Antibody substitutions at a bacterial nucleotidyl transferase domain

The target was a bacterial polymerase nucleotidyl transferase domain-containing protein, or possibly one domain of it.

Target sequence: MKTTQTLILEYLSDKKSEFGQKYYINKFGLFGSFARNEQTKNSDIDIIYILEKGKKITYFELFELEKILEKRFNRKIELINFKYLNPIIKYKSLKDIIYV

The binder was an antibody Fv, numbered here sequentially along each chain.

Starting design: VH: DVQLQESGPSLVKPSQTLSLTCSVTGDYISSKLWSWIRKFPGNRLEYMGYVMASGDTDYNPSLKSRISITRDTSKNQYYLDLNSVTTEDTATYYCANINRGYWGQGTLVTVSA VL: DIVLTQSPATLSVTPGNSVSLSCRASQSIEDFLHWYQQKSHESPRLLIKYANMLESGIPSRFRGRGRGTRFRLSINSVETEDFGMYFCQQVYGNPSTFGGGTKLEIK

Here is the predicted structure of the unmutated complex.
Amino acid sequence: MKTTQTLILEYLSDKKSEFGQKYYINKFGLFGSFARNEQTKNSDIDIIYILEKGKKITYFELFELEKILEKRFNRKIELINFKYLNPIIKYKSLKDIIYV
Amino acid sequence: DVQLQESGPSLVKPSQTLSLTCSVTGDYISSKLWSWIRKFPGNRLEYMGYVMASGDTDYNPSLKSRISITRDTSKNQYYLDLNSVTTEDTATYYCANINRGYWGQGTLVTVSA
Amino acid sequence: DIVLTQSPATLSVTPGNSVSLSCRASQSIEDFLHWYQQKSHESPRLLIKYANMLESGIPSRFRGRGRGTRFRLSINSVETEDFGMYFCQQVYGNPSTFGGGTKLEIK
């Protein structure tokens, strides 16, 4: 099955409550080539996350979440903590991000 | 393409601090983990520890009293400091983002009087 | 620490034949195991993530299997560029640990 922007957003929306409760993630956003509909056959899926204020995500939790997503979409996932994204990239990305 | 490059001294005297820099180029990456791994003579690999973009760290317990891993997100660099080295710390040191499969070329550090 | 035991230490094979390399964990690590290839004077190259996920750009002749404590890396129809060292790594426990390696060499 071909991975599309719609399939990614539907899955993240369906899992938002579960992942939010388990990993303390307040918001997910799709960005990069999939957010712009410029993806190729081999494009990574770039996902930003925003944690609940004062919460942390552990090493194991990040690897577990990455594994779940990579197995679901059969391609590389880049999970990016939005708080620590380079300011120039963050500004550039704001118009492209699709939040769920 | 993403590239990681280790830099620092190739020779360190016993009891000194080994300090290395990993420079990341080729993409503006905010990643989960930035690791240091070393390979001893005889092909034994040891995971030393990691730092997240947040600054959170965790270290191999065998090194915990001597190791510090830090980062500078504005320079897209992260660092290894290993205190009180001995000849047993002679190894090739790699910086890596293990889940993305990014590894530096490695830098041999010899600890010798 | 979680100990990973790789066997055999050395595996000799004629190109065109298939091989299977083993990695055994001292406790369950679910599927949190990576496989690497390392040739002389090169950095490790990630082949397989999470026991069975083939990395982009890695030939389909490489296949990973396993869950729990027993894992295998299979190479179907070995090619000359496949010779070198192979390591497994667990990313389940802290610290992460590596196996001692298997040397794949020409028979």
């Amino acid at each position: 099955m071909k991975t599309t922007q719609t399939l990614i957003l539907e899955y993240l929306s369906d899992k938002k409550s579960e992942f939010g409760q388990k990993y303390y993630i307040n918001k997910f956003g799709l960005f990069g080539s999939f957010a712009r509909n410029e993806q190729t056959k081999n494009s990574d899926i770039d996902i930003i996350y925003i944690l609940e204020k004062g919460k942390k995500i552990t090493y194991f939790e990040l690897f577990e979440l990455e594994k779940i997503l990579e197995k679901r979409f059969n391609r590389k996932i880049e999970l990016i903590n939005f708080k620590y994204l380079n300011p120039i990239i963050k500004y550039k990305s704001l118009k492209d991000i699709i939040y769920v | 393409d993403v590239q990681l490059q280790e830099s620092g001294p190739s020779l360190v005297k016993p009891s000194q601090t080994l300090s290395l820099t990993c420079s990341v180029t080729g993409d503006y990456i905010s990643s989960k983990l930035w690791s240091w791994i070393r390979k001893f003579p005889g092909n034994r690999l040891e995971y030393m520890g990691y730092v997240m973009a947040s600054g959170d760290t965790d270290y191999n317990p065998s090194l915990k009293s001597r190791i510090s891993i830090t980062r500078d997100t504005s320079k897209n660099q992260y660092y290894l400091d290993l205190n009180s080295v001995t000849t047993e710390d002679t190894a090739t040191y790699y910086c890596a983002n293990i889940n993305r499969g990014y590894w530096g070329q490695g830098t041999l550090v010899t600890v010798s009087a | 620490d979680i100990v990973l035991t790789q066997s055999p230490a050395t595996l000799s094979v004629t190109p065109g034949n298939s091989v299977s390399l083993s990695c055994r964990a001292s406790q369950s690590i679910e599927d949190f195991l990576h496989w690497y290839q390392q040739k002389s004077h090169e950095s490790p190259r990630l082949l397989i993530k999470y026991a069975n996920m083939l990395e982009s750009g890695i030939p389909s002749r490489f296949r990973g299997r396993g869950r729990g404590t027993r894992f295998r890396l299979s190479i179907n129809s070995v090619e000359t560029e496949d010779f070198g060292m192979y390591f497994c790594q667990q990313v389940y426990g802290n610290p992460s640990t590596f196996g001692g390696g298997t040397k794949l060499e020409i028979k």

The site centred on a target helix bearing aromatic Tyr59, Phe60 and Phe63, followed by charged Glu66, Lys67, Glu70 and Lys71. Neighbouring strands and loops added Asp44, Lys56, Lys76, Glu78 and Tyr84. Every structure and outcome described here was computed, and none was measured.

1. The starting design served as the first reference. Heavy-chain A53D replaced an alanine that lay against target Tyr84. The ranking was essentially unchanged, and the substitution was not kept. Aspartate met the same ring without finding a charged partner.

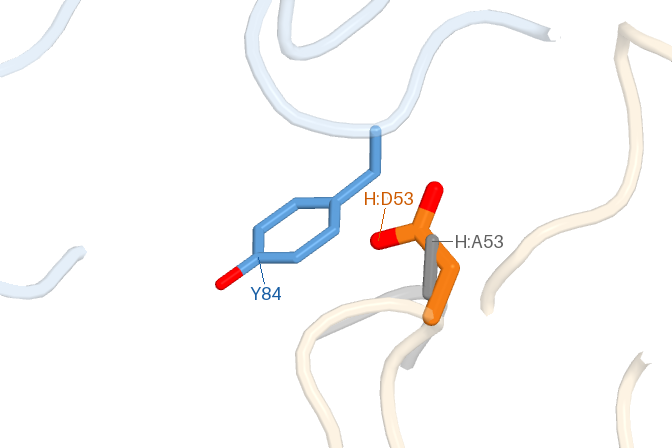
Heavy-chain A53D beside target Tyr84, with the old side chain gray, the new one orange and target residues blue. Dashes in these pictures mark polar contacts in a single prediction; some don't hold up in repeat predictions, and the text doesn't count them.

2. Heavy-chain N99D came with light-chain S96T. The asparagine had touched target Phe63 and hydrogen-bonded to Glu66, while the serine only grazed target Tyr59. The pair ranked far worse, and the antibody could not be placed reliably. A carboxylate facing target Glu66 would plausibly be repelled, although the threonine may have contributed.

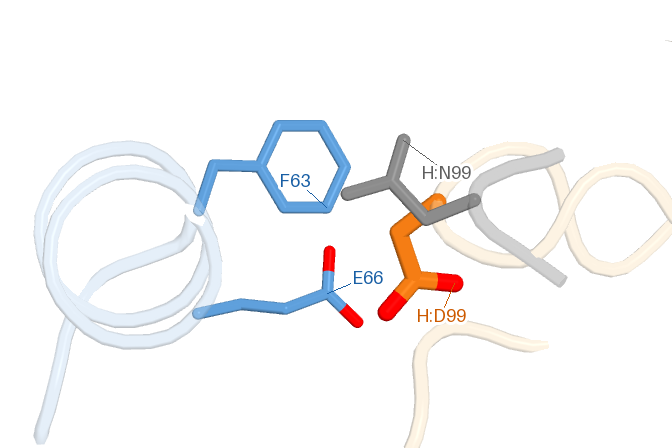
Heavy-chain N99D, laid onto the earlier design's pose, with target Phe63 and Glu66.

3. Heavy-chain A53D and S54D changed two small residues that both rested against target Tyr84. This was predicted to strengthen binding greatly, and the variant became the reference. Both aspartates kept the ring contact, and heavy-chain Asp54 gained a salt bridge to target Lys56. Since A53D alone had been neutral, the gain probably came from S54D, by itself or with its neighbour.

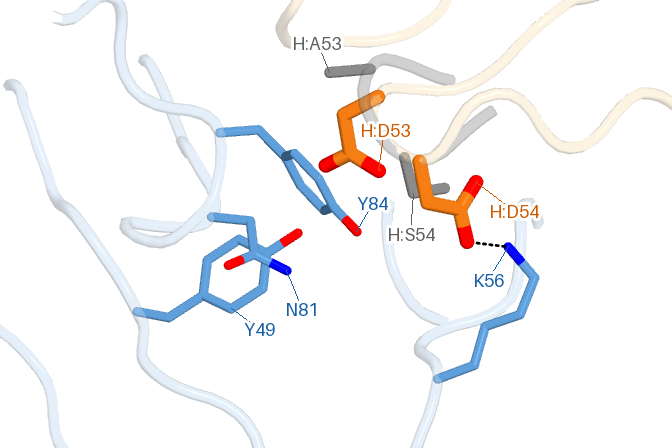
Heavy-chain A53D and S54D with target Tyr49, Lys56, Asn81 and Tyr84.

4. Heavy-chain D54N put an amide in place of the carboxylate paired with target Lys56. The variant ranked worse. Asparagine still touched target Tyr84, but the salt bridge was gone. Because the two side chains are so alike in shape, charge was the likely difference.

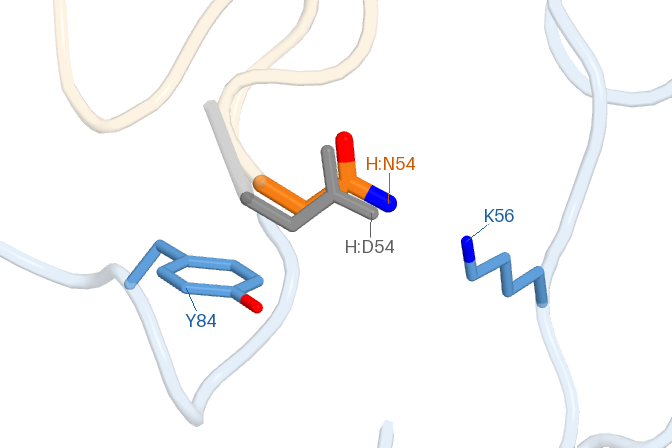
Heavy-chain D54N with target Lys56 and Tyr84.

5. This step combined heavy-chain D56P and R100S. The aspartate had formed a salt bridge with target Lys56, and the arginine with target Asp44 and Glu78. Binding was predicted to weaken sharply. Proline made no lasting contact, serine hydrogen-bonded to target Lys76 and Glu78, and heavy-chain Asp54 and light-chain Glu55 also lost their salt bridges. The widespread loss of charge pairing probably mattered, but neither substitution could be singled out.

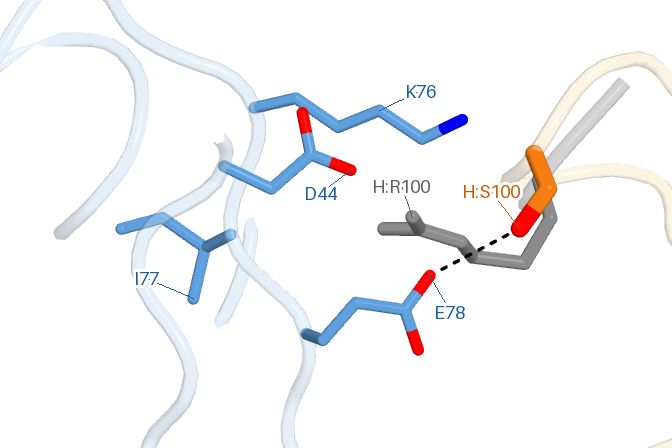
Heavy-chain R100S with target Asp44, Lys76, Ile77 and Glu78.

6. Heavy-chain S31T altered a serine that brushed target Ile80 and Tyr84, while heavy-chain D54S restored the starting residue opposite target Lys56. Together they ranked far worse. Threonine reached target Ile80 and Leu85, but that apparently did not make up for the lost salt bridge, and its own effect remained unknown.

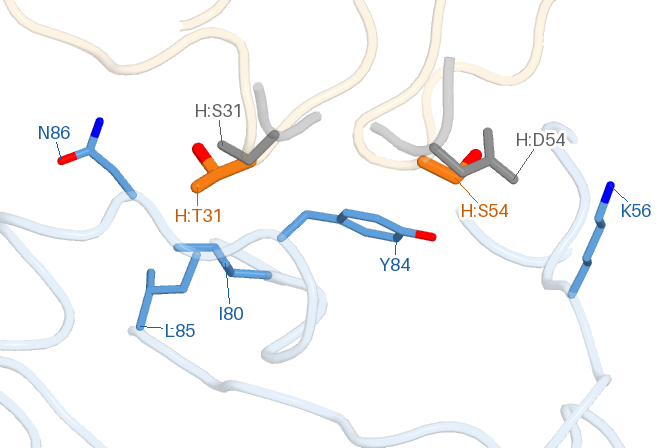
Heavy-chain S31T and D54S with target Lys56, Ile80, Tyr84, Leu85 and Asn86.

7. Heavy-chain N99Q lengthened the amide side chain lying against target Phe63 and Glu66. It was predicted to boost binding and joined the two aspartates in the reference. Glutamine kept those contacts, reached target Leu62 and made a hydrogen bond to Glu66 that the previous reference lacked. The extra methylene probably gave better reach while preserving a neutral donor beside the acid.

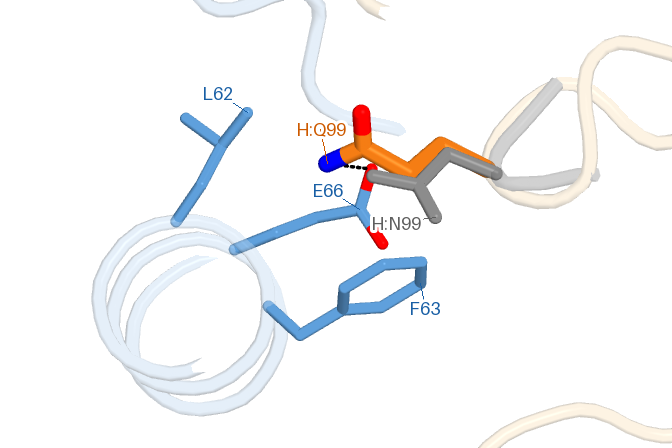
Heavy-chain N99Q with target Leu62, Phe63 and Glu66.

8. Heavy-chain Y50Q replaced a ring in contact with target Tyr59, and light-chain E30H replaced a glutamate paired with target Lys67. The result ranked far worse. Glutamine scarcely reached the target tyrosine, and histidine held no stable contact. Lost aromatic packing, the lost salt bridge or both could have been responsible.

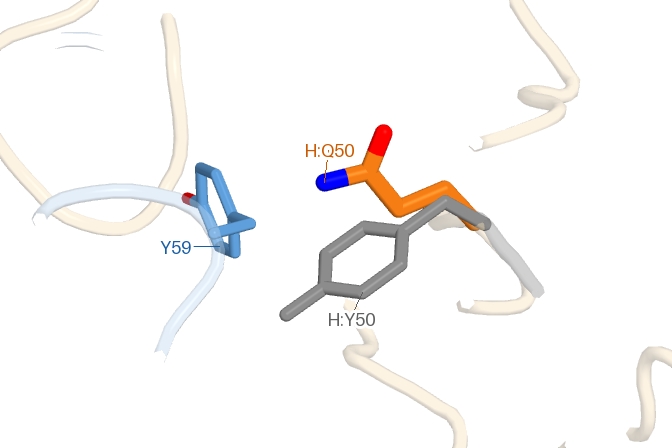
Heavy-chain Y50Q with target Tyr59.

9. Light-chain F32E and V91F were made together. The phenylalanine had spanned target Phe60, Phe63, Glu64 and Lys67, and the valine touched target Phe63. They were predicted to diminish binding severely, and no dependable model of the complex emerged. Glutamate may have been unwelcome among target rings and beside Glu64, or the new phenylalanine may have crowded Phe63.

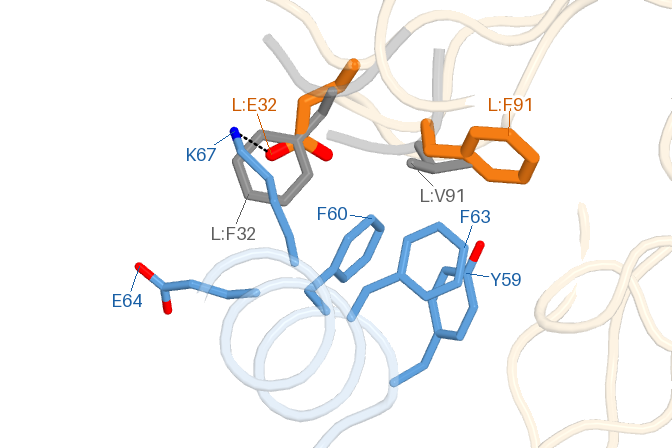
Light-chain F32E and V91F with target Tyr59, Phe60, Phe63, Glu64 and Lys67.

10. Heavy-chain L33N exchanged a leucine against target Tyr59 for a polar residue of similar shape. It ranked better and was carried into the reference. Asparagine kept that contact, while heavy-chain Ser35 gained a hydrogen bond to target Tyr59 and heavy-chain Ser31 bonded to the target backbone at Tyr84 and Asn86. Some packing against target Phe60 and Ile80 was lost. The benefit seemed indirect, perhaps from a resettling of the first heavy-chain loop.

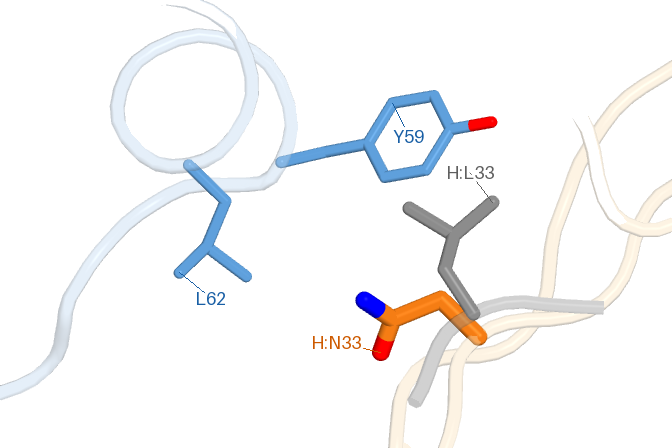
Heavy-chain L33N with target Tyr59 and Leu62.

11. Light-chain Y50V replaced a tyrosine that lay along target Phe63, Glu66 and Lys67, with hydrogen bonds to Glu66, Lys71 and the Phe63 backbone. The variant ranked far worse, and its position on the target was uncertain. A short valine with no hydroxyl presumably could not supply the same mix of broad packing and polar bonding.

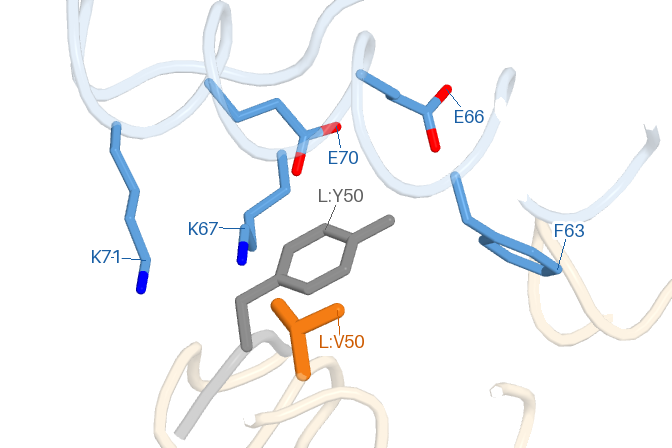
Light-chain Y50V with target Phe63, Glu66, Lys67, Glu70 and Lys71.

12. Heavy-chain Y50W enlarged the ring against target Tyr59, and heavy-chain D54I replaced the aspartate contacting target Lys56 and Tyr84. The combination was predicted to weaken binding greatly. Tryptophan still met target Tyr59, but isoleucine found no steady partner, and heavy-chain Ser31 and Tyr47 lost their hydrogen bonds to the target. Either the missing charge or the added bulk might have disturbed the fit.

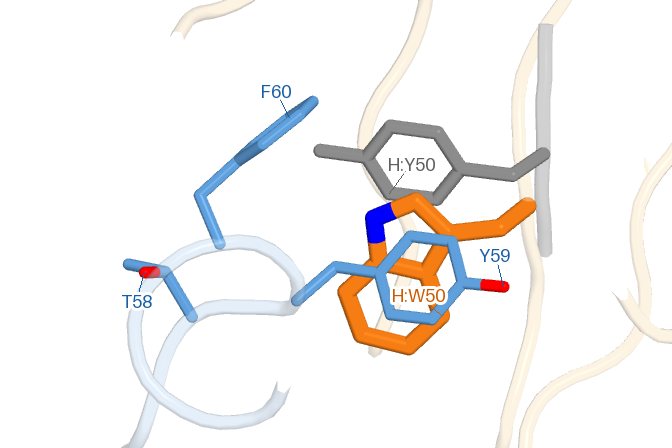
Heavy-chain Y50W with target Thr58, Tyr59 and Phe60.

13. Light-chain V91A shortened the valine touching target Phe63. It ranked worse. Alanine still touched that ring, so the contacts offered no clear explanation, though a lone methyl may have filled the space less well.

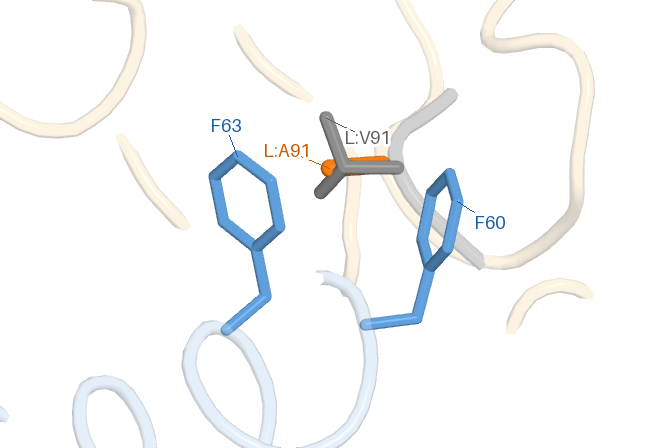
Light-chain V91A with target Phe60 and Phe63.

14. Light-chain N94L put a hydrophobic residue where asparagine lay against target Phe60. Predicted binding hardly moved, and the reference stood. Leucine made the same contact, suggesting that polarity mattered little there.

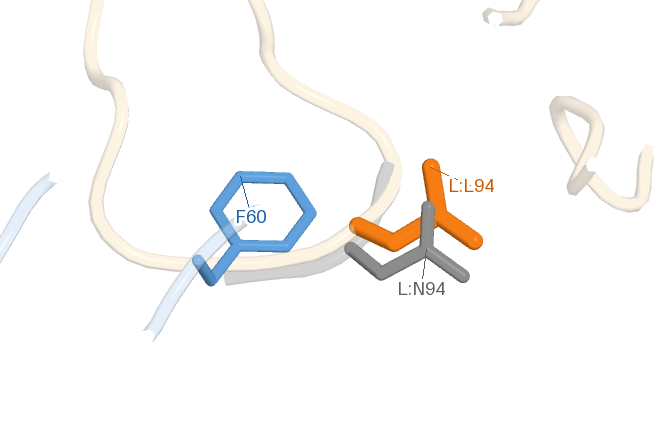
Light-chain N94L with target Phe60.

15. Heavy-chain D56E extended an acid paired with target Lys56. It ranked about level with the reference and was not adopted. Glutamate kept the salt bridge and added some packing against the lysine, so either length appeared to serve.

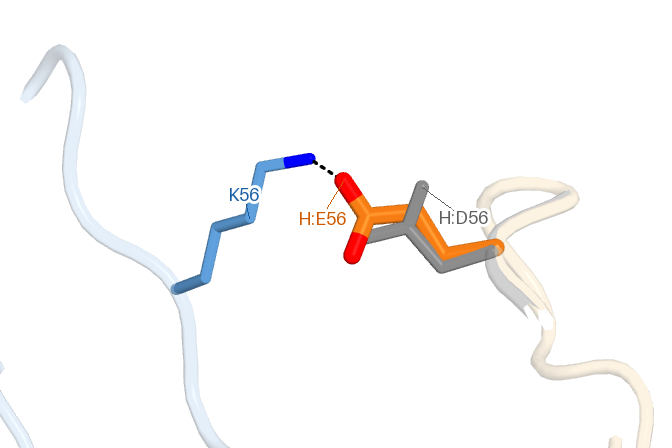
Heavy-chain D56E with target Lys56.

16. Heavy-chain M52L replaced a methionine lying across target Thr58 and Tyr59. There was no appreciable change in rank, and methionine stayed. Leucine retained only the contact with target Tyr59, which was apparently enough.

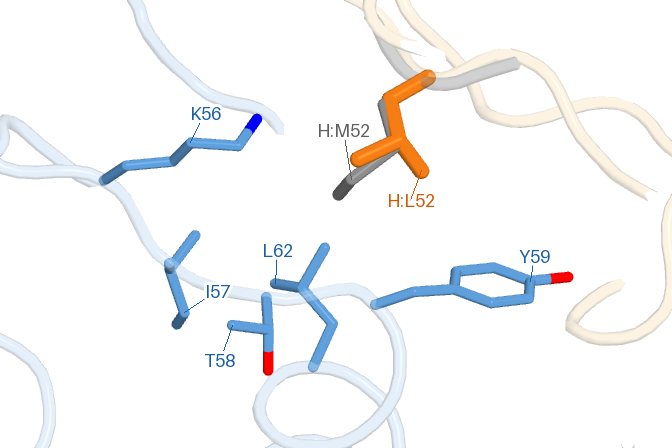
Heavy-chain M52L with target Lys56, Ile57, Thr58, Tyr59 and Leu62.

17. Heavy-chain M52T put a shorter, polar residue in place of the same methionine beside target Thr58 and Tyr59. This was predicted to diminish binding greatly. Threonine made no persistent contact, and the hydrogen bonds from heavy-chain Ser31 and Ser35 to the target disappeared. Taken with the leucine result, this suggested a need for a hydrophobic side chain long enough to reach target Tyr59.

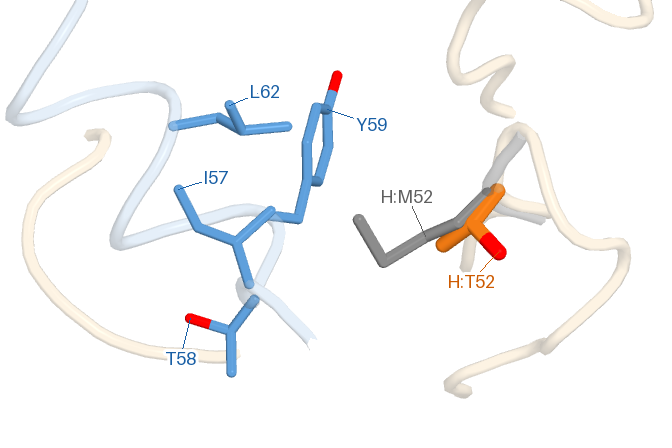
Heavy-chain M52T with target Ile57, Thr58, Tyr59 and Leu62.

18. Heavy-chain S31N and D54N changed the serine bonded to the target backbone at Tyr84 and Asn86 and the aspartate paired with target Lys56. The pair ranked about the same as the reference, which was retained. Heavy-chain Asn31 kept the bond to target Asn86, and heavy-chain Asn54 touched target Tyr84 without a salt bridge. The contacts did not explain why the penalty of step 4 was absent; S31N or the substitutions adopted since may have offset it.

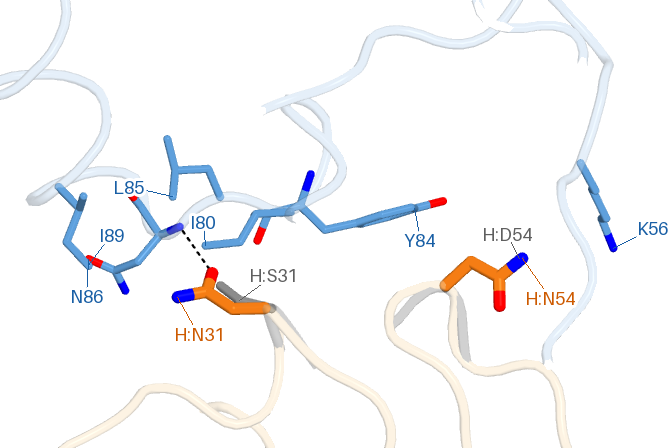
Heavy-chain S31N and D54N with target Lys56, Ile80, Tyr84, Leu85, Asn86 and Ile89.

The best design was the reference established in step 10. It carried heavy-chain L33N, A53D, S54D and N99Q with an unchanged light chain, and it ranked far better than the start.

Final design: VH: DVQLQESGPSLVKPSQTLSLTCSVTGDYISSKNWSWIRKFPGNRLEYMGYVMDDGDTDYNPSLKSRISITRDTSKNQYYLDLNSVTTEDTATYYCANIQRGYWGQGTLVTVSA VL: DIVLTQSPATLSVTPGNSVSLSCRASQSIEDFLHWYQQKSHESPRLLIKYANMLESGIPSRFRGRGRGTRFRLSINSVETEDFGMYFCQQVYGNPSTFGGGTKLEIK

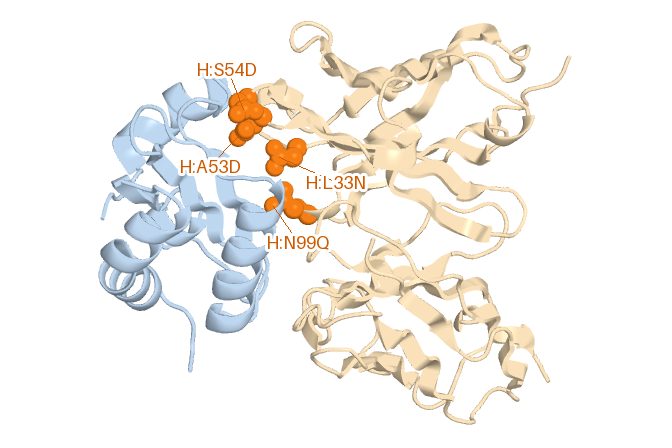
The final complex, with the target pale blue, the binder pale orange and the side chains that differ from the start as orange spheres.

The predictions favored a binder that enclosed target Tyr59 and Phe63. Around Tyr59, that meant methionine or leucine at heavy-chain 52, asparagine over leucine at heavy-chain 33 and probably tyrosine at heavy-chain 50. Around target Phe63 and Glu66, it meant light-chain Tyr50 and heavy-chain Gln99, both able to pack and donate hydrogen bonds, with light-chain Val91 and probably Phe32 as hydrophobic support.

Beyond this core, the predictions favored complementary charge: acids at heavy-chain 54 and 56 facing target Lys56 and, on evidence from paired substitutions only, heavy-chain Arg100 near target Asp44 and light-chain Glu30 near target Lys67. The charge at heavy-chain 54 was dispensable in one combination, heavy-chain 56 accepted either acid, and heavy-chain 53 and light-chain 94 tolerated the alternatives tried. The changes to avoid, by these predictions, were short side chains at light-chain 50, light-chain 91 and heavy-chain 52 and, less certainly, acids beside target Glu64 or Glu66 or a bulky ring at light-chain 91.